Reading a nanobody interface with a FeoA-like protein

An arginine projects from a helix of the target, its long, positively charged side chain set among leucines and an alanine. Together with a nearby strand, this helix forms the site considered here, on the ferrous iron transporter FeoA-like domain-containing protein from Fundidesulfovibrio. The binder is a nanobody. All structures are computer predictions, and every outcome comes from scoring their interfaces rather than from measurement.

Target sequence: MVPLKDCPEGSVVRIEDLHGDPLCRGRLCALGITPGVEARVCADGDCCRIRVRGGEFCLGAEMAGRVMVSHIREA

Starting nanobody: QLQLVESGGGLVQAGGSMRLSCAASGSSSNSIGGWHRQAPGKQRELVAAIDDDIIYIDDSVKGRFTISRDNTKNTVYLQMNSLKVEDTAVYYCARIVFTRTIEIYWGQGTQVTVSS

Folding the sequences together gives this model.
């Protein structure tokens, strides 16, 4: 389980846990960034971009470090 | 209690640009700002959302719309570029406020009409 911010472009990941205080976790949950959600890491740079069904999130480094993920292996 | 005042809508030609504003009265701490739209005969859909260092953009407007926030004015903006006729809708601003509960506040909506 690793921070989202450390995942390379092209990774397909599953959100496993959200770190941080209750307010931080609540805001992520309200945006649909919750355990069990699958995402594709789209780009590197100043923000972490992930695609979740229907749209794209850009997360700053602090927030991307609080989203804990696991790698999904393709069959 | 939070009240939202939307402004900036109207008629614009395809390919044009428009900026929507959503000013909030009252405490603005710990809120998520967002814009939804509802076209005739369709369900209301989330277009963009912003929180401190998180930005969401729907695939249908990616590369054309930008959401931003001015904390000193407690205002959330939606910059809409390269407008298409398909963007015609009533645009609603929203704020999700985190207190002891999660409370959602909506604006009254502003019409955006894109003509060819």
């Amino acid at each position: 389980m690793v921070p989202l911010k450390d995942c390379p472009e092209g990774s397909v990941v599953r959100i496993e846990d959200l770190h941080g205080d209750p307010l931080c976790r609540g805001r992520l949950c309200a945006l649909g960034i919750t355990p069990g959600v699958e995402a594709r890491v789209c780009a590197d740079g100043d923000c972490c971009r992930i695609r979740v069904r229907g749209g794209e999130f850009c997360l700053g480094a602090e927030m991307a470090g609080r989203v804990m993920v696991s790698h999904i292996r393709e069959a | 209690q939070l009240q939202l005042v939307e402004s900036g809508g109207g008629l614009v030609q395809a390919g044009g640009s428009m900026r929507l504003s959503c000013a909030a009265s009252g405490s603005s701490s710990n809120s998520i700002g967002g814009w939804h739209r509802q076209a005739p005969g369709k369900q209301r859909e989330l277009v963009a959302a912003i929180d401190d260092d998180i930005i969401y953009i729907d695939d249908s407007v990616k590369g054309r719309f930008t959401i931003s926030r001015d904390n000193t004015k407690n205002t959330v903006y939606l910059q809409m570029n390269s407008l298409k006729v398909e963007d015609t809708a009533v645009y609603y601003c929203a704020r999700i406020v985190f207190t002891r509960t999660i409370e959602i506040y909506w604006g009254q909506g502003t019409q955006v009409t894109v003509s060819s």

Numbering runs sequentially along each chain, with no antibody scheme. In the starting model, the nanobody's CDR1, CDR2 and CDR3 loops all reach that arginine, R27. Nanobody residues 53 to 59 also run alongside target residues 54 to 60, joined by backbone hydrogen bonds. Each round makes one replacement in the current lead, the best nanobody so far, which at first is the starting design.

Round 1 changes D to I at position 53 in CDR2, where the aspartate rests against the target's G60 and M63 and shares a backbone hydrogen bond with G60. The variant ranks far lower. It cannot be placed reliably on the target, so its contacts are unknown, but this position may need a small polar or acidic side chain.

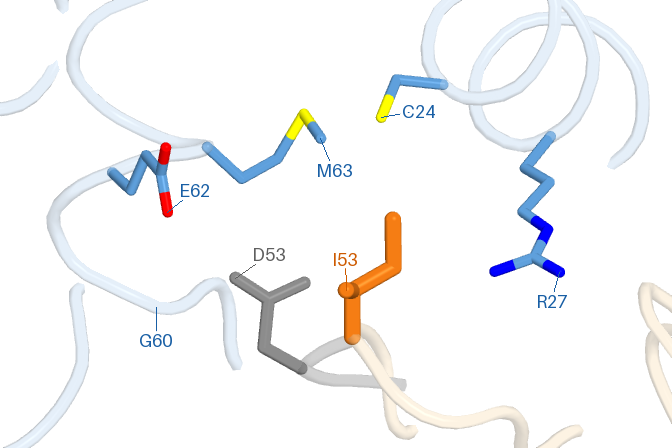
D to I at position 53, with the old side chain gray, the new one orange and target residues C24, R27, G60, E62 and M63 blue. These views use one predicted model apiece and draw its polar contacts as dashes; the description keeps to bonds found in a majority of the models.

Round 2 tries D to N at position 52, a CDR2 residue that only grazes the target's R27. The replacement is predicted to be harmless, but brings no gain and is not kept. Asparagine grazes R27 too, while the nanobody's N30 loses contact with target L23. Neither that contact nor this charge seems to matter much.

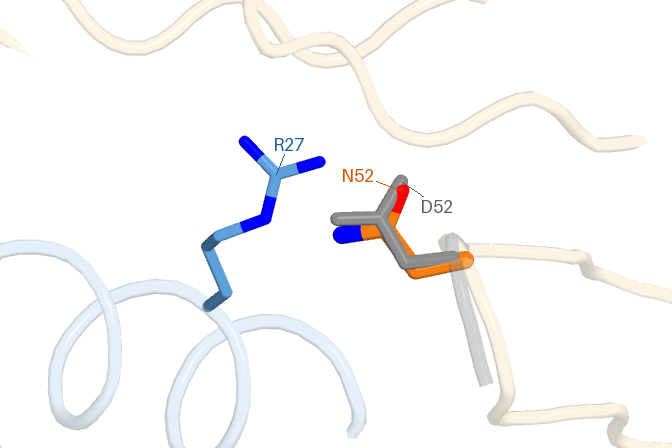
D to N at position 52, beside target R27.

Round 3 changes I to W at position 54 in CDR2, where isoleucine nestles against the target's L31, L59 and M63. A far weaker binder is expected. No dependable bound arrangement emerges, plausibly because tryptophan is too large for this hydrophobic patch between helix and strand.

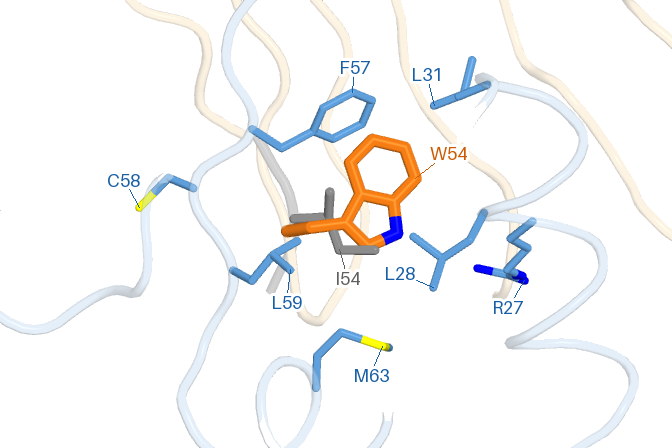
I to W at position 54, among target residues including L31, F57, L59 and M63.

In round 4 the replacement is D to Q at position 51 in CDR2, whose aspartate lies against target R27 and forms a salt bridge with it. This is predicted to be very harmful. The binding geometry becomes uncertain, and a likely cause is that neutral glutamine cannot balance the arginine's charge.

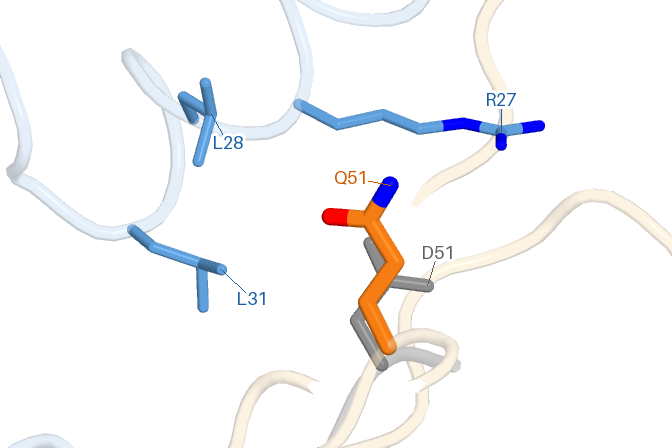
D to Q at position 51, with target R27, L28 and L31.

Round 5 returns to the aspartate beside the target's G60 and M63, with D to L at position 53. It ranks lower, again without a trustworthy placement. Leucine costs less than isoleucine, perhaps because it branches farther from the backbone, but neither hydrophobic residue matches aspartate.

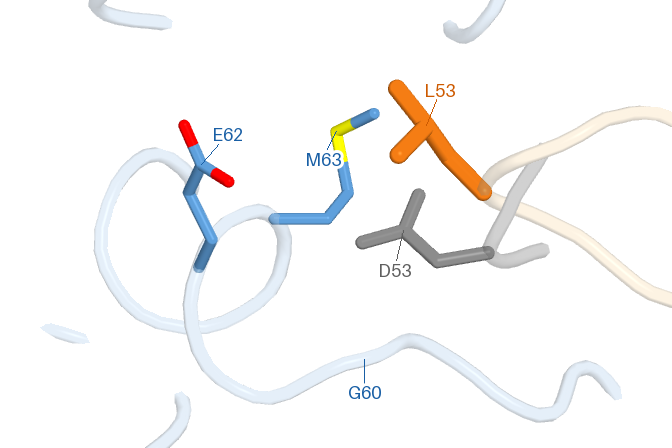
D to L at position 53, with target G60, E62 and M63.

Round 6 revisits the isoleucine touching target L31, L59 and M63, with I to Y at position 54. The result is far inferior by the score. As with tryptophan, the model settles on no convincing complex, which reinforces the inference that large aromatic rings do not fit here.

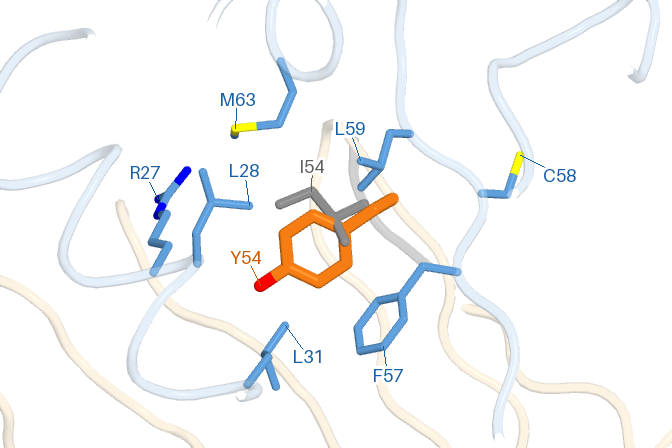
I to Y at position 54, among target residues including L31, F57, L59 and M63.

Round 7 moves to CDR3 with F to Q at position 98. The phenylalanine lies across the target helix at L23, G26, R27 and A30. The variant is expected to be a weaker binder. Glutamine touches only G26, suggesting that a polar side chain covers this largely nonpolar surface poorly. Elsewhere, nanobody N30 leaves target L23, nanobody D51 no longer presses against target R27, and the nanobody's R69 comes near that same arginine, like charge to like.

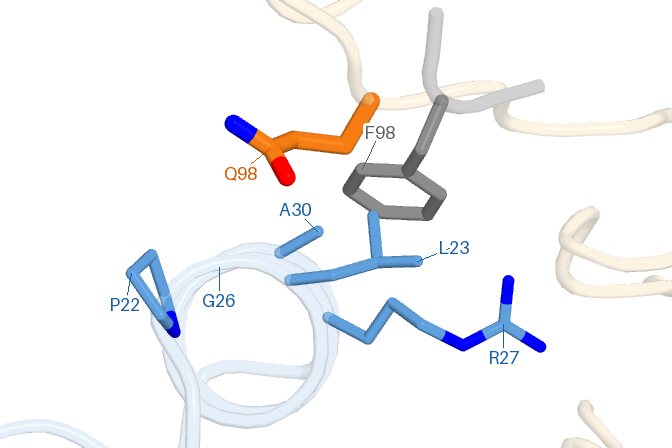
F to Q at position 98, with target P22, L23, G26, R27 and A30.

Round 8 changes I to K at position 32 in CDR1, where isoleucine leans on the target's R27 and L31. It ranks far lower. No reliable contacts can be read, though a positive charge would probably be unwelcome between an arginine and a leucine.

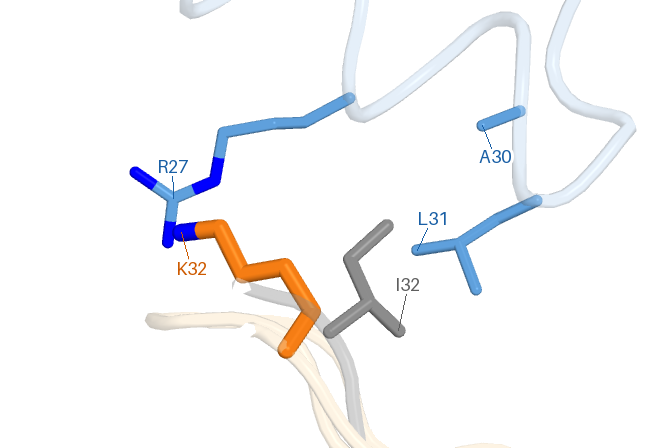
I to K at position 32, with the variant laid onto the earlier design's pose beside target R27, A30 and L31.

Round 9 makes the replacement I to M at position 55, a CDR2 residue whose backbone hydrogen-bonds to that of target C58. This is predicted to be helpful, and the variant becomes the current lead. Methionine keeps the same bond, and the differences appear around it. Nanobody D53 gains a salt bridge to target R27, and nanobody I54 now reaches target R27 and F57. Meanwhile, nanobody N30 and D51 lose their packing against target L23 and R27, respectively. The benefit may come from CDR2 settling differently.

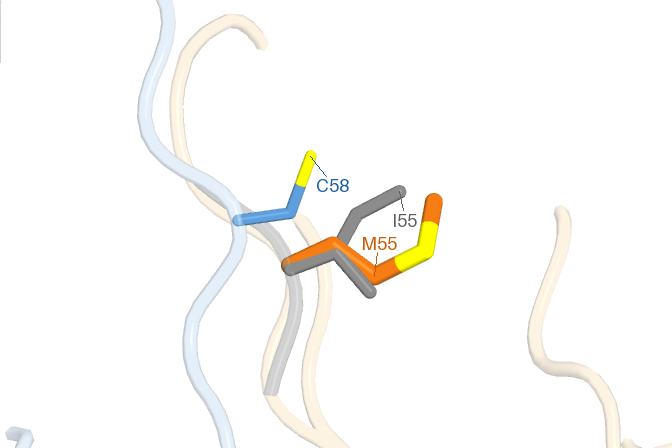
I to M at position 55, beside target C58.

Round 10 tries F to I at position 98, replacing the ring that covers target L23, G26, R27 and A30. The variant ranks higher and takes over as the current lead, carrying M55 with it. Isoleucine retains all those contacts except A30. A compact hydrophobic group may fit the helix more comfortably, though the contacts alone do not explain the gain.

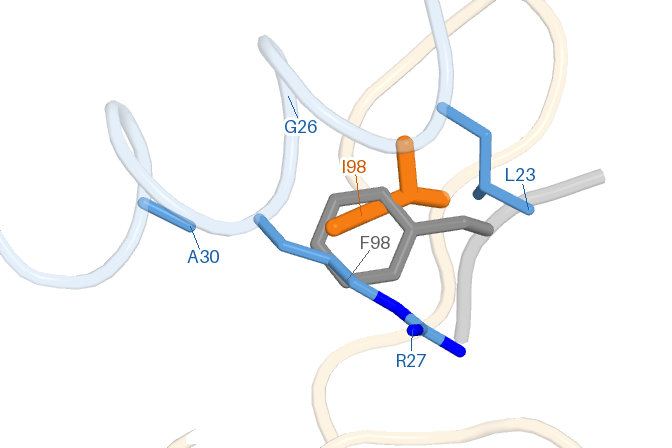
F to I at position 98, with target L23, G26, R27 and A30.

Round 11 changes I to V at position 57 in CDR2, which pairs backbone to backbone with target E56. A weaker binder is predicted. The hydrogen bond survives, but the nanobody's I96 loses touch with target A30. The longer isoleucine may help support the nanobody's binding shape.

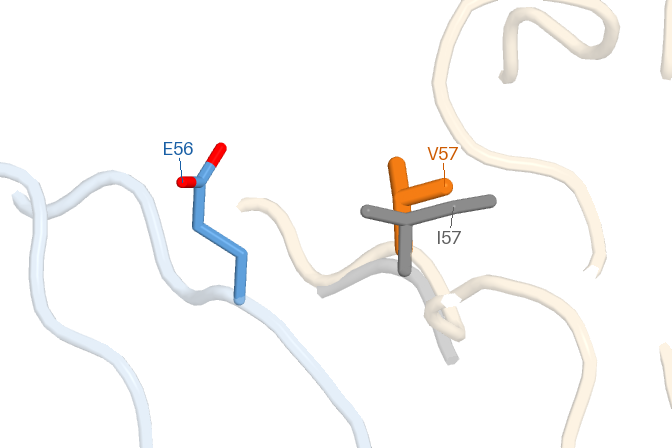
I to V at position 57, beside target E56.

In round 12 the replacement is I to T at position 104, a CDR3 residue with no consistent contact with the target. The variant is superior by the score, so T104 joins M55 and I98 in the current lead. Threonine makes no lasting contact either, leaving the improvement unexplained by the interface.

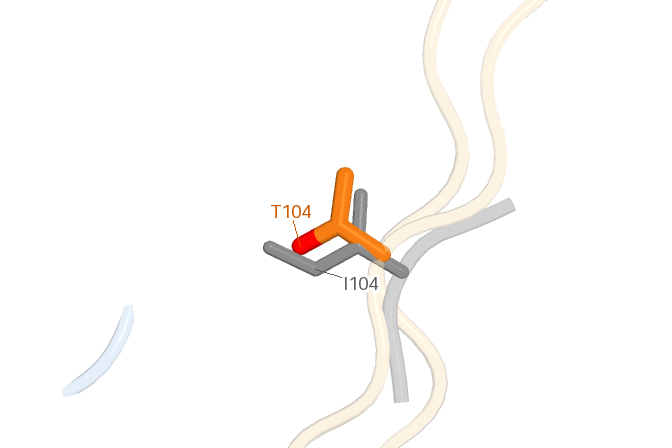
I to T at position 104, with no target residue near enough to be drawn.

Round 13 tests I to N at position 57, the backbone partner of target E56. It ranks lower than the current lead. Again the bond persists while another contact goes, this time between nanobody I54 and target R27. Taken with valine, this suggests that isoleucine's hydrophobic bulk matters indirectly.

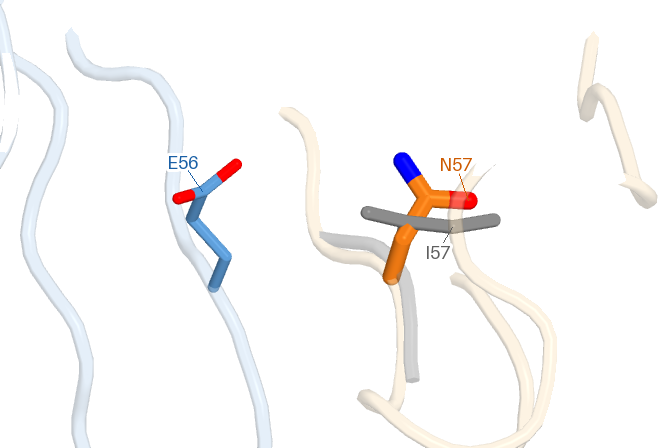
I to N at position 57, beside target E56.

Round 14 changes D to E at position 51, lengthening an acid that forms a salt bridge with target R27. The replacement is predicted to be harmful. Glutamate keeps the bridge and even adds packing against the arginine, so the contacts reveal no obvious fault. Alongside the glutamine result, this suggests that short reach matters as well as charge.

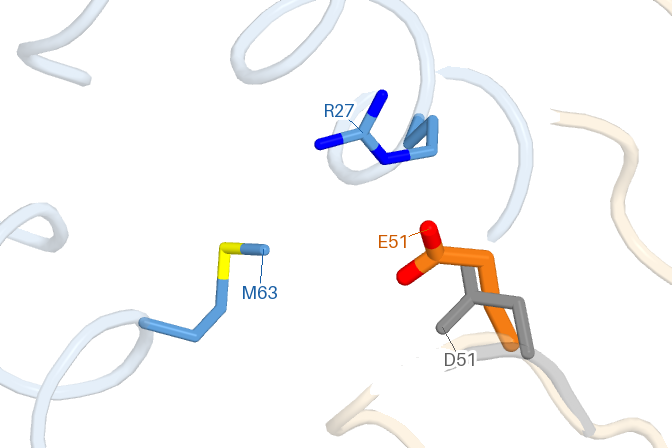
D to E at position 51, with target R27 and M63.

Round 15 makes the replacement I to D at position 98, where isoleucine sits on target L23, G26 and R27. This variant is expected to be a far weaker binder. Aspartate touches only L23 and forms no salt bridge with R27. Nanobody I102 picks up target G26, while nanobody I54 loses target R27. As with glutamine, the likely problem is lost hydrophobic cover, perhaps compounded by the cost of partly burying a charge.

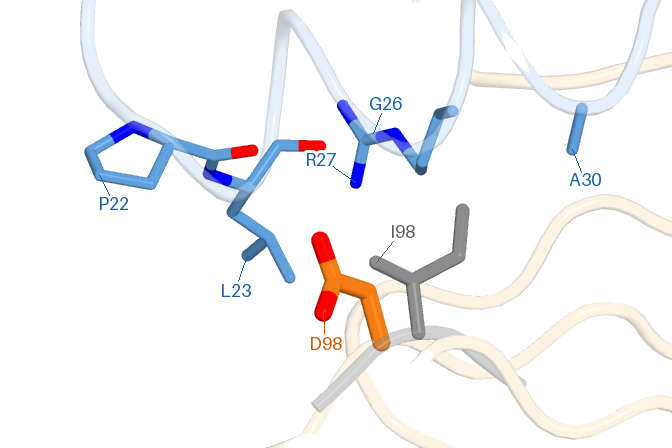
I to D at position 98, with target P22, L23, G26, R27 and A30.

Round 16 changes I to M at position 32, against the target's R27 and L31. It is far inferior by the score. Methionine touches both residues, but nanobody I54 loses contact with target F57. That hardly explains so large a drop, although the lysine and methionine results together suggest a need for a compact, branched side chain.

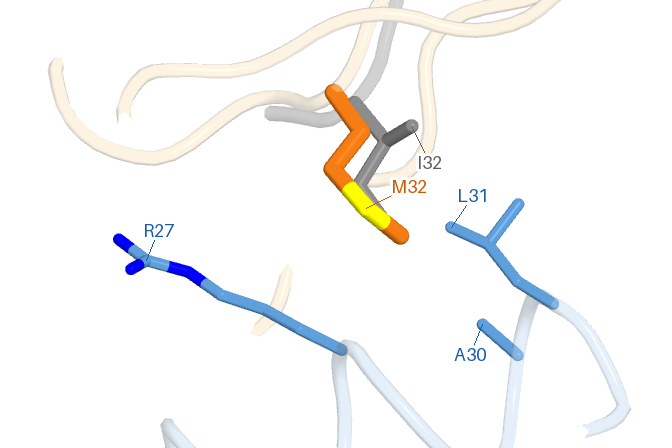
I to M at position 32, with target R27, A30 and L31.

The best design overall is the lead from round 12, combining I to M at position 55, F to I at position 98 and I to T at position 104. It ranks far higher than the start, and its interface is predicted with moderate confidence.

Final nanobody: QLQLVESGGGLVQAGGSMRLSCAASGSSSNSIGGWHRQAPGKQRELVAAIDDDIMYIDDSVKGRFTISRDNTKNTVYLQMNSLKVEDTAVYYCARIVITRTIETYWGQGTQVTVSS

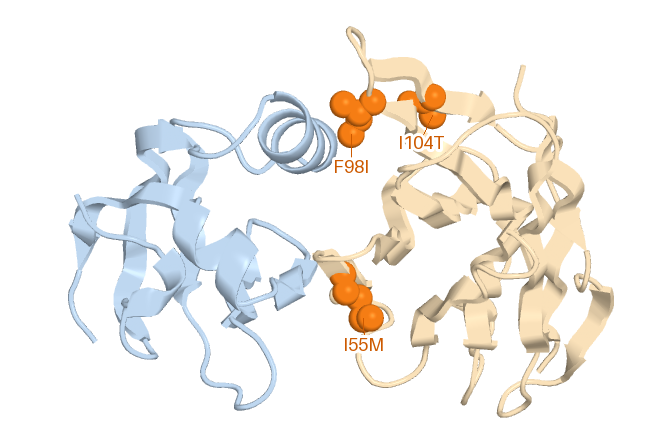
The whole final complex, with the target pale blue, the nanobody pale orange and the changed side chains M55, I98 and T104 as orange spheres.

The predictions favor a binder that surrounds the target's R27 with two kinds of chemistry. Aspartates at binder positions 51 and 53 meet its charge, while isoleucines at 32, 54 and 98 pack against it and the nonpolar surface nearby. Binder I96 and I102 add cover at target A30, though neither is varied here.

Along the target's strand and its flanking loops, the models favor backbone pairing through binder positions 53, 55, 57 and 59. Side chains still count there, with methionine preferred at 55 and isoleucine at 57. Binder D59 and K62, also untested, form salt bridges with target R51 and E56, respectively. Away from direct contact, threonine is preferred to isoleucine at binder position 104.

In the binder, the predictions argue against large aromatics at 54, hydrophobic replacements at 53, a neutral or longer residue at 51, polar or acidic residues at 98, long flexible chains at 32, and smaller or polar residues at 57. At the heart of the site, they favor short acids and compact, branched hydrophobic side chains.